# Fitting an antibody to a DUF3310 domain

A tyrosine sits among lysines and arginines on a helical face of the target, a DUF3310 domain-containing protein. The binder is an antibody Fv. Every structure and binding change described here is a computer's prediction rather than an observation.

Target: MATVKSDGGSTSYYNIPEYATDLQDLIEYKRMEFGIGNIFKACYRFGGKDGTSKRYDLNKIIFFAKRELARMDRDEDAVISP

Starting binder: VH: EVKLEESGGGLVQPGGSLKLSCAASGFTFSDYDMSWVRQTPDKRLELVAATEDDGSNTYYPDSVKGRFTISRDRAKNTLYLQMSSLKSEDTAMYYCTRHDYDIPGSLDYWGQGTLVTVSA VL: DIVMTQSQKFMSTSVGDRVTVTCKASQNIRDFLAWYQQKPGQSPKGLIYSATKRESGVPDRFIGSGSGTDFTLTISNVQSGDLAEYFCQQSLEDTFTFGAGTKLELK

A model of the two together, with the target as the first chain:
């Protein structure tokens, strides 16, 4: 019975709001913390620089991803005391 | 050889403003994240601002957020720190610092510093 | 904020000795730990990253150890040029925090 119509915004969680005109707008829209924002930017610009830039971007992604996992593990340990 | 040279420090009254500069040479400036770290008179070190290699993402601790702005000029190989609403507790030696290329959590080179004194 | 504690403000040593500087984090920071050296009248210099790895040009006698909350910087065969202040720093949080420093002095 229900009919779904487009209302100018995407109904998918991958939608981009109409007001977003640069990558920083998307970071703010999704409320990405600094580290996750750095990963997102490294992904976005990947392949837009020379070969050393690709390795740099990968290392940056790895660092912030490992750090985020460590932060999650710390939070899990703080909640789950033996 | 890597060189970071800070300037723009001085004596300023509370509520005043200063803009610090850091001239970078001996490396590809646009490939490195950069930060400002201050050393207070009691020798404690504090991060005050960080920026990504292209200047598009910044971080500030709560103690300076809204008062300090980090920026970089890729054409001039220069890092900046705009400071406003200065307080006596902002008195410190301000260091321009470079993040390690592979491990951004490490600051591998530091400039010689520029002194900021905030007093009535 | 994560508090980094260097319980020894001063350490006395002699040239040729082995000395161990300690650093304790208030939370598990895994290996997100760096060490810095500040010689008298100079700015800090990067020494160790990722808890155990030496920056380029750092002699093998500087050995970083530890993970989690307890970290050490061991200096074997102390040289006169190693008489400096040593700071630890965590990078698990965006707000990097530093220990208060440990000053290495001659006996």
């Amino acid at each position: 019975m229900a009919t779904v119509k487009s209302d100018g915004g995407s109904t998918s969680y991958y939608n981009i709001p109409e007001y977003a005109t640069d990558l920083q707008d998307l970071i703010e829209y999704k409320r990405m913390e600094f580290g996750i924002g750095n990963i997102f930017k490294a992904c976005y610009r990947f392949g837009g620089k020379d070969g050393t830039s690709k390795r740099y971007d990968l290392n940056k992604i790895i660092f912030f991803a490992k750090r985020e996992l460590a932060r999650m593990d710390r939070d899990e340990d703080a909640v789950i005391s033996p | 050889e890597v060189k970071l040279e800070e300037s723009g420090g001085g004596l300023v009254q509370p509520g005043g403003s200063l803009k610090l500069s850091c001239a970078a040479s001996g490396f590809t400036f646009s490939d490195y994240d950069m930060s400002w770290v201050r050393q207070t008179p009691d020798k404690r070190l504090e991060l005050v601002a960080a920026t990504e290699d292209d200047g598009s993402n910044t971080y500030y601790p709560d103690s300076v957020k809204g008062r300090f702005t980090i920026s970089r000029d890729r054409a001039k190989n220069t890092l900046y720190l705009q400071m406003s609403s200065l307080k006596s507790e902002d008195t410190a030696m301000y260091y321009c610092t470079r993040h390690d290329y592979d491990i951004p959590g490490s600051l591998d080179y530091w400039g010689q510093g520029t002194l900021v004194t905030v007093s009535a | 904020d994560i508090v980094m504690t260097q319980s020894q403000k001063f350490m006395s040593t002699s040239v040729g000795d082995r000395v161990t500087v300690t650093c304790k984090a208030s939370q598990n920071i895994r290996d997100f730990l760096a060490w810095y050296q500040q010689k008298p009248g100079q700015s800090p210099k990067g020494l160790i990253y990722s808890a155990t790895k030496r920056e380029s040009g750092v002699p093998d006698r500087f050995i970083g150890s530890g993970s989690g909350t307890d970290f050490t910087l061991t200096i074997s065969n102390v040289q006169s040029g190693d008489l400096a202040e040593y700071f630890c720093q965590q990078s698990l949080e965006d707000t990097f925090t530093f220990g208060a420093g440990t000053k290495l002095e001659l006996k």

Numbering is sequential along each chain. Binder residues are marked VH or VL; unmarked residues are the target's. Each design is built from, and compared with, the working design, the best so far.

## Design 1

Problem: Do VH D53->E and VH N57->D, both in CDR-H2, tend to improve or spoil binding?

Solution: They are predicted to spoil it badly, and no reliable complex emerges. VH D53 pairs with R45, K49 and K60, while VH N57 hydrogen-bonds to N38 and the F34 backbone. A longer acid may misalign the salt bridges, or a charge beside F34 may be costly.

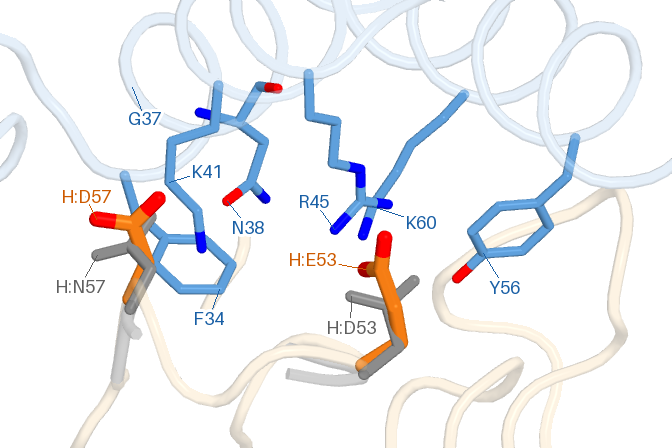
VH D53->E and VH N57->D overlaid on the earlier pose near F34, N38, R45 and K60, with old side chains gray, new ones orange and target residues blue. In every panel, a dashed line is a polar contact in that particular model; the description keeps to bonds found in a majority of the models.

## Design 2

Problem: Is VH N57->L neutral for binding?

Solution: No, it is predicted to be beneficial. Leucine gives up asparagine's hydrogen bonds but packs against I27, F34, G37, N38 and K41. Covering this partly nonpolar patch apparently outweighs the loss. This becomes the working design.

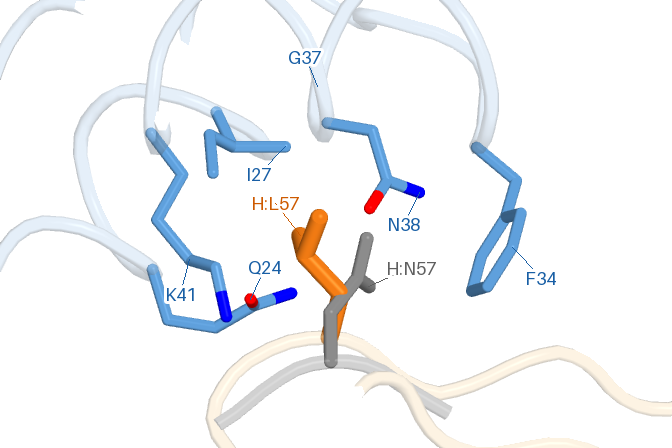
VH N57->L beside I27, F34, G37, N38 and K41.

## Design 3

Problem: Does VH D102->V, in CDR-H3, make the antibody bind better?

Solution: No, predicted binding is worse. The aspartate only grazes F63, whereas valine packs against N59, so the contacts do not explain the decline.

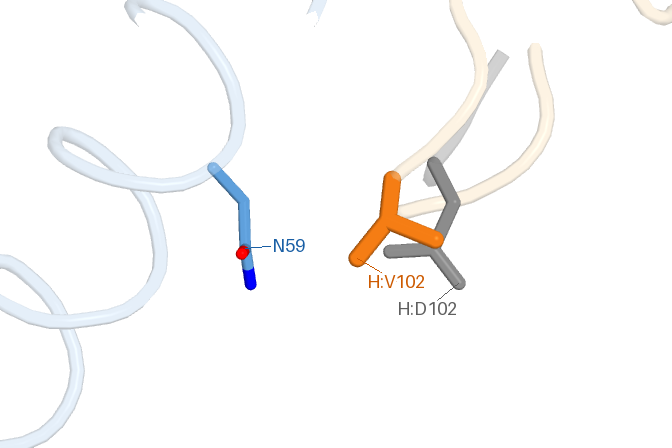
VH D102->V beside N59.

## Design 4

Problem: Do VH L57->Q and VH Y59->W damage the interface?

Solution: Yes, predicted binding suffers greatly, with no dependable pose. Both original residues rest on F34. Glutamine may cover the patch poorly, or tryptophan may crowd it.

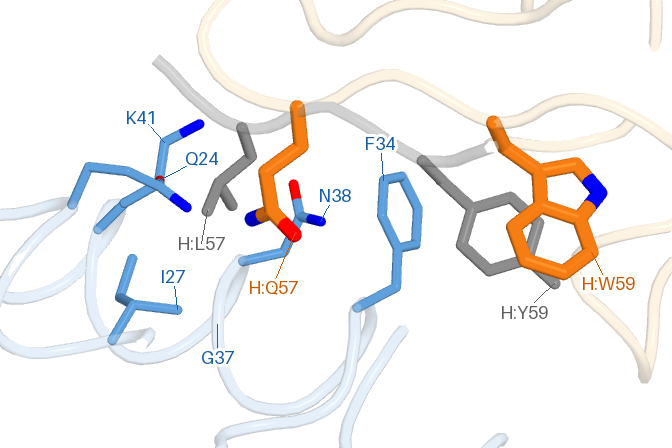
VH L57->Q and VH Y59->W near I27, F34 and N38.

## Design 5

Problem: Are VH S56->N, VH D102->H, VH P104->T and VL L92->F together favourable or unfavourable?

Solution: Neither; the prediction looks neutral. VH N56 loses serine's hydrogen bond to K41, VH H102 brushes N59, and VH T104 keeps proline's packing on F63 and F64. VL F92 still covers A70, R71 and R74 and adds a backbone hydrogen bond to R71, but VL E93 loses its R71 salt bridge. Gains and losses may cancel, and the working design stays.

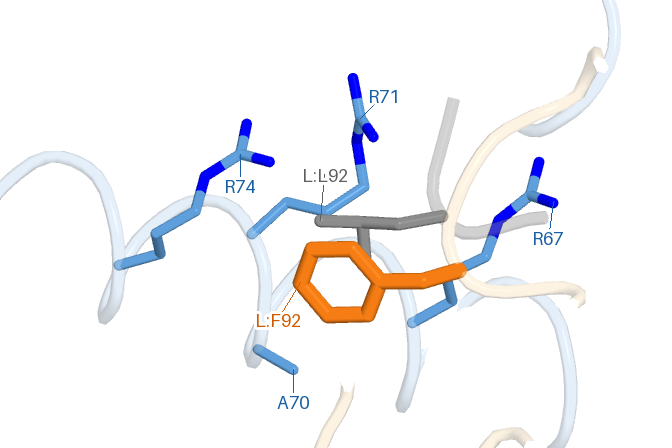
VL L92->F beside A70, R71 and R74.

## Design 6

Problem: Is VL Q27->N, in CDR-L1, an improvement or a regression?

Solution: Neither; it is predicted to perform on par. The shorter amide still touches R74 but loses the hydrogen bond, which therefore seems to contribute little. Glutamine stays.

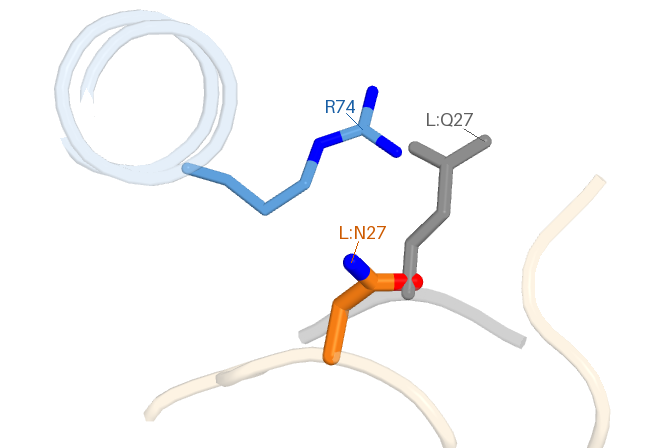
VL Q27->N beside R74.

## Design 7

Problem: Do VH D33->A and VH E52->M tend to help or harm binding?

Solution: They tend to harm it, in the model. VH D33 loses its salt bridge to K60, and VH E52 its bridges to K41, R45 and K60. Methionine packs on F34 and K41, but that probably cannot repay removing two acids from such a positive surface.

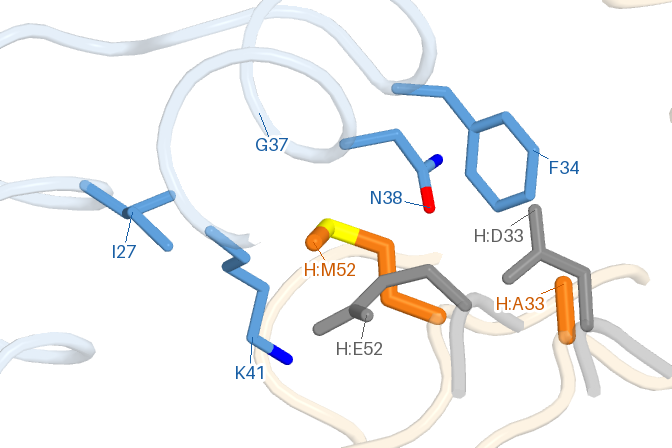
VH E52->M and VH D33->A near F34, N38 and K41, with the old binder laid onto the new pose.

## Design 8

Problem: Is combining VH E52->Q, VH L57->Y, VH Y101->M and VL F32->M a neutral change?

Solution: No, it is predicted to be severely detrimental, leaving no credible pose. It removes an acid facing K41, enlarges the side chain at F34, and takes away the rings lying on Y56 and on F63, R67 and A70. Any of these could be responsible.

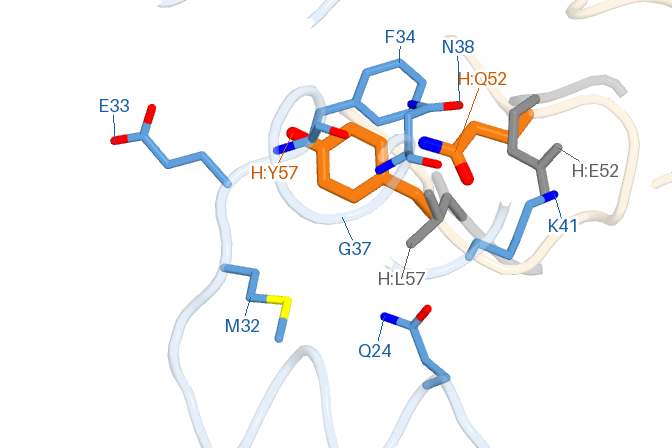
VH E52->Q and VH L57->Y overlaid on the earlier pose near F34, N38 and K41.

## Design 9

Problem: Do VH D53->W, VH S56->N, VL L92->Q and VL D94->M strengthen binding?

Solution: No, predicted binding is far worse, and the placement is uncertain. VH D53 pairs with K41, R45, K49 and K60, and VL D94 with R67, so losing these charges is a plausible cause. The hydrogen bond from VH S56 to K41 and the packing of VL L92 around R71 are also at risk.

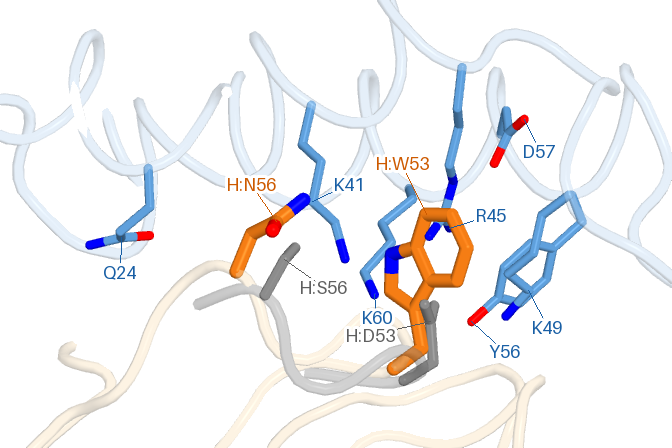
VH D53->W and VH S56->N overlaid on the earlier pose near K41, R45, K49 and K60.

## Design 10

Problem: Does VH L57->E damage the interface?

Solution: Yes, expected binding falls sharply, and no trustworthy complex forms. This replacement alone suffices. Although K41 is close, the patch around I27, F34 and G37 probably penalizes a buried charge, which would also fit the aspartate in design 1.

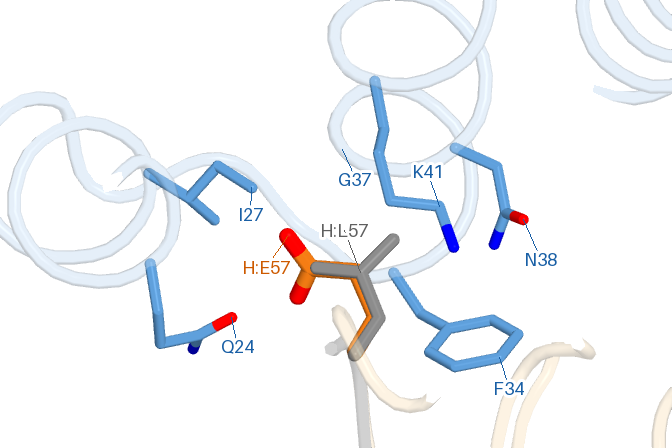
VH L57->E overlaid on the earlier pose near I27, F34, G37 and K41.

## Design 11

Problem: Are VH P104->G and VL R30->Y favourable or unfavourable?

Solution: Favourable, by prediction. VL Y30 keeps arginine's contact with A70 and adds a hydrogen bond to the R74 backbone. Glycine surrenders most of proline's packing on F63 and F64, but may let CDR-H3 settle differently. CDR-H1 also trades contacts: VH D31 now bonds to S53, while VH Y32 and VH D33 engage Y56. Neither replacement can take sole credit, and both enter the working design.

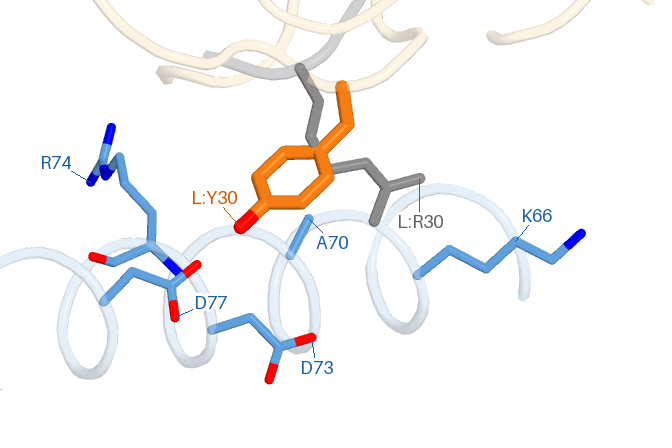
VL R30->Y near A70, D73 and R74.

## Design 12

Problem: Is the design with VH Y32->S and VH Y59->L an improvement or a regression?

Solution: A predicted regression. Serine loses the ring's packing on Y56, and neighbouring bonds to S53 and Y56 disappear. Leucine still touches F34, so the CDR-H1 change is the likelier, though unproven, cause.

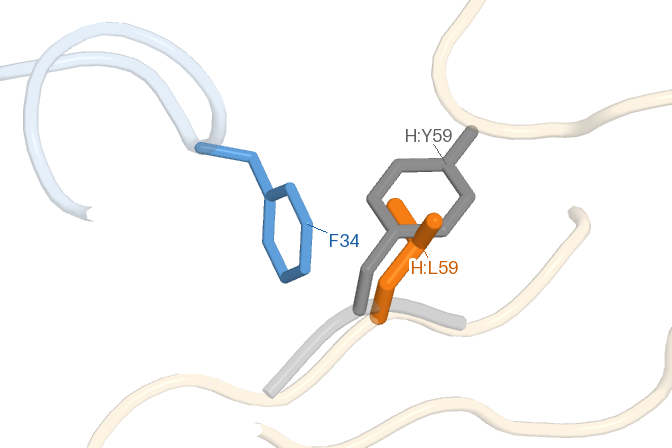
VH Y59->L beside F34.

## Design 13

Problem: Do VH D33->E, VH H99->Y, VH D100->N and VL Y30->I tend to improve or spoil binding?

Solution: They are expected to spoil it. VH E33 keeps the K60 salt bridge, and VH N100 skims Y56 as aspartate does. However, backbone hydrogen bonds to Y56 vanish at VH 33 and VH 99, and VL I30 keeps only the A70 contact. A disturbed fit around Y56 may contribute.

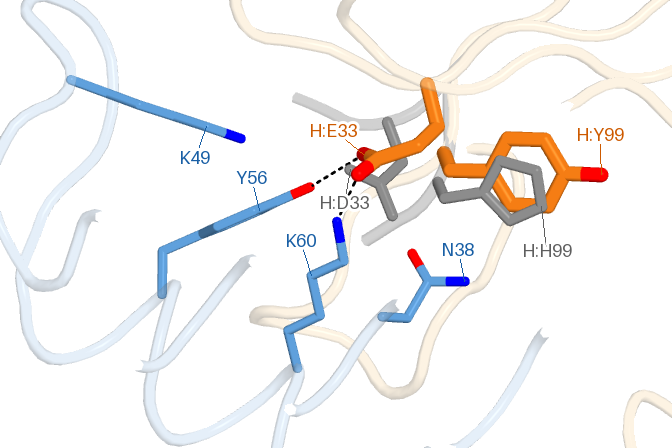
VH D33->E and VH H99->Y near Y56 and K60.

## Design 14

Problem: Are VH T58->R, VH G104->P, VL Y30->K and VL F32->V neutral as a group?

Solution: No, they are predicted to be strongly detrimental. VL F32 spans F63, K66, R67 and A70, whereas valine makes no lasting contact, a likely major cost. VL K30 trades the R74 hydrogen bond for a D73 salt bridge. Proline regains its packing on F63 and F64, the CDR-H1 gains of design 11 disappear, and VH 58 stays marginal beside F34.

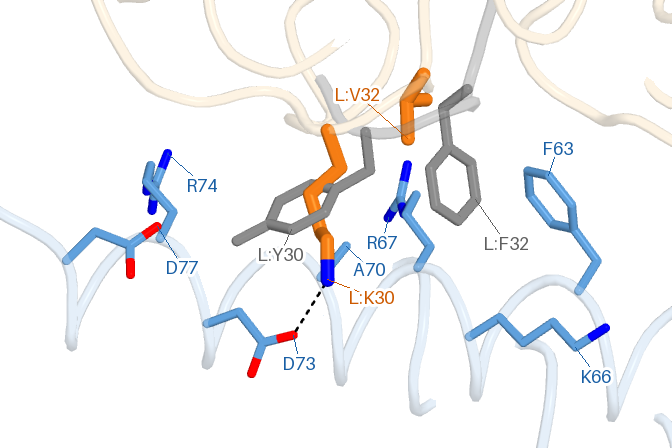
VL Y30->K and VL F32->V near F63, R67, A70 and D73.

## Design 15

Problem: Do VH E52->D, VH D100->N, VH I103->A and VL F96->L make the antibody bind better?

Solution: Yes, predicted binding goes up, though the contacts do not show why. The shorter acid keeps its packing and salt bridge with K41, VH 100 still just grazes Y56, and the other two positions have no stable target contact before or after. Loop shape may be involved. All four join the working design.

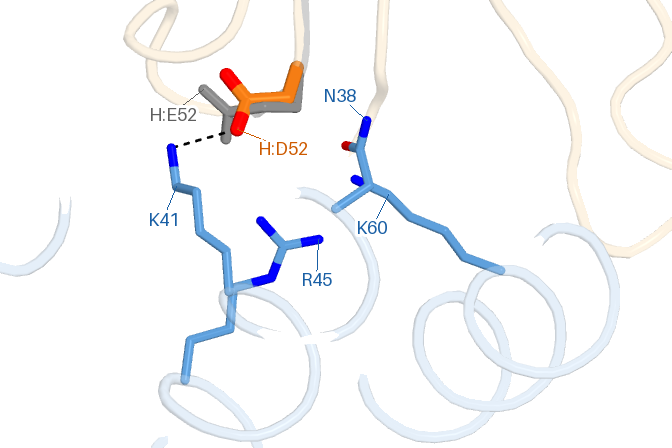
VH E52->D near N38, K41, R45 and K60.

## Design 16

Problem: Do VH D31->Y, VH Y101->M, VL Q27->V and VL L92->W damage the interface?

Solution: Yes, modelled binding suffers heavily, with no convincing pose. VH Y101 now packs against Y56, N59, K60, F63 and F64, a span that flexible methionine may fill poorly. The group also removes the side chains bonding to S53 and R74 and adds bulk beside R71, so the cause remains open.

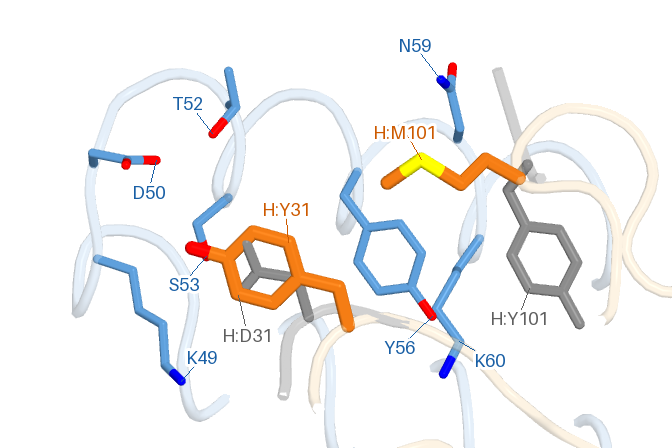
VH Y101->M and VH D31->Y near S53, Y56, N59 and K60.

## Design 17

Problem: Are VH D53->S and VH T58->D favourable or unfavourable?

Solution: Unfavourable, the model predicts. Serine reduces the R45 salt bridge to a hydrogen bond, while the new acid at VH 58 only brushes F34, as threonine does. Charge seems useful where it has a partner.

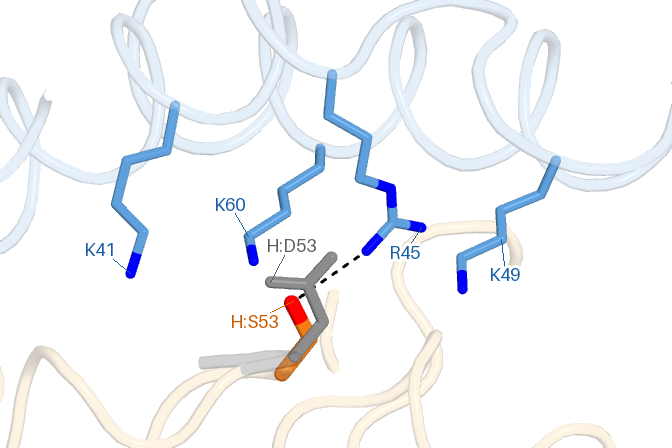
VH D53->S near K41, R45, K49 and K60.

## Design 18

Problem: Is the design with VH H99->R, VH Y101->F, VL Y30->F and VL E93->D an improvement or a regression?

Solution: Neither; predicted binding is on par. VH R99 keeps the backbone bond to Y56, VH F101 keeps tyrosine's packing, and VL D93 still pairs with R71 and R74. VL F30 loses the R74 hydrogen bond but packs on A70 and D73. The rings seem to matter more than their hydroxyls. The working design stays.

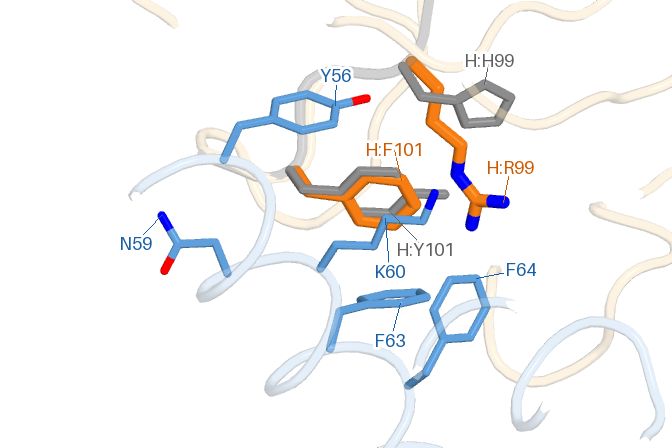
VH Y101->F and VH H99->R near Y56, K60, F63 and F64.

## What the target wants

Design 15 is the best overall, predicted to bind far better than the start, with a confidently modelled interface. It carries VH E52->D, VH N57->L, VH D100->N, VH I103->A, VH P104->G, VL R30->Y and VL F96->L.

Final binder: VH: EVKLEESGGGLVQPGGSLKLSCAASGFTFSDYDMSWVRQTPDKRLELVAATDDDGSLTYYPDSVKGRFTISRDRAKNTLYLQMSSLKSEDTAMYYCTRHNYDAGGSLDYWGQGTLVTVSA VL: DIVMTQSQKFMSTSVGDRVTVTCKASQNIYDFLAWYQQKPGQSPKGLIYSATKRESGVPDRFIGSGSGTDFTLTISNVQSGDLAEYFCQQSLEDTLTFGAGTKLELK

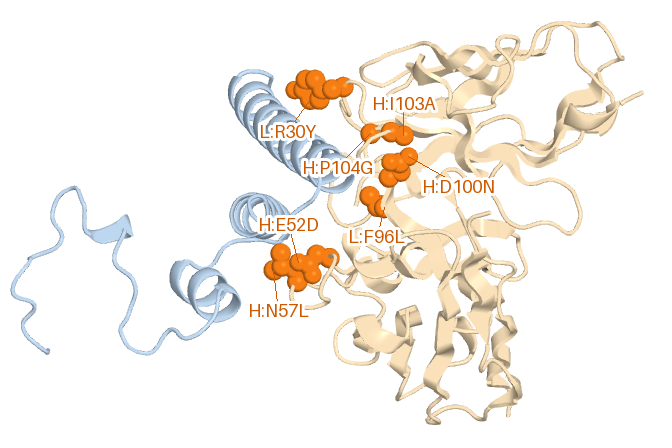
The final complex, with the target pale blue, the binder pale orange and side chains that differ from the start as orange spheres.

The predictions favor acids facing the target's positive charges: VH 33 at K60, VH 52 and VH 54 at K41, VH 53 at R45, VL 93 at R71 and R74, and VL 94 at R67. Between these, they favor leucine at VH 57 on the F34 patch, the only gain traced to a single replacement. They also favor aromatic rings at VH 32 against Y56, VH 101 between Y56 and F64, VL 32 across F63 and R67, and VL 30 beside A70, where tyrosine arrives together with glycine at VH 104.

The predictions argue against an acid at VH 57 and valine at VH 102. Less certainly, because those replacements come in groups, they argue against removing paired acids or trading the interface rings for nonaromatic side chains.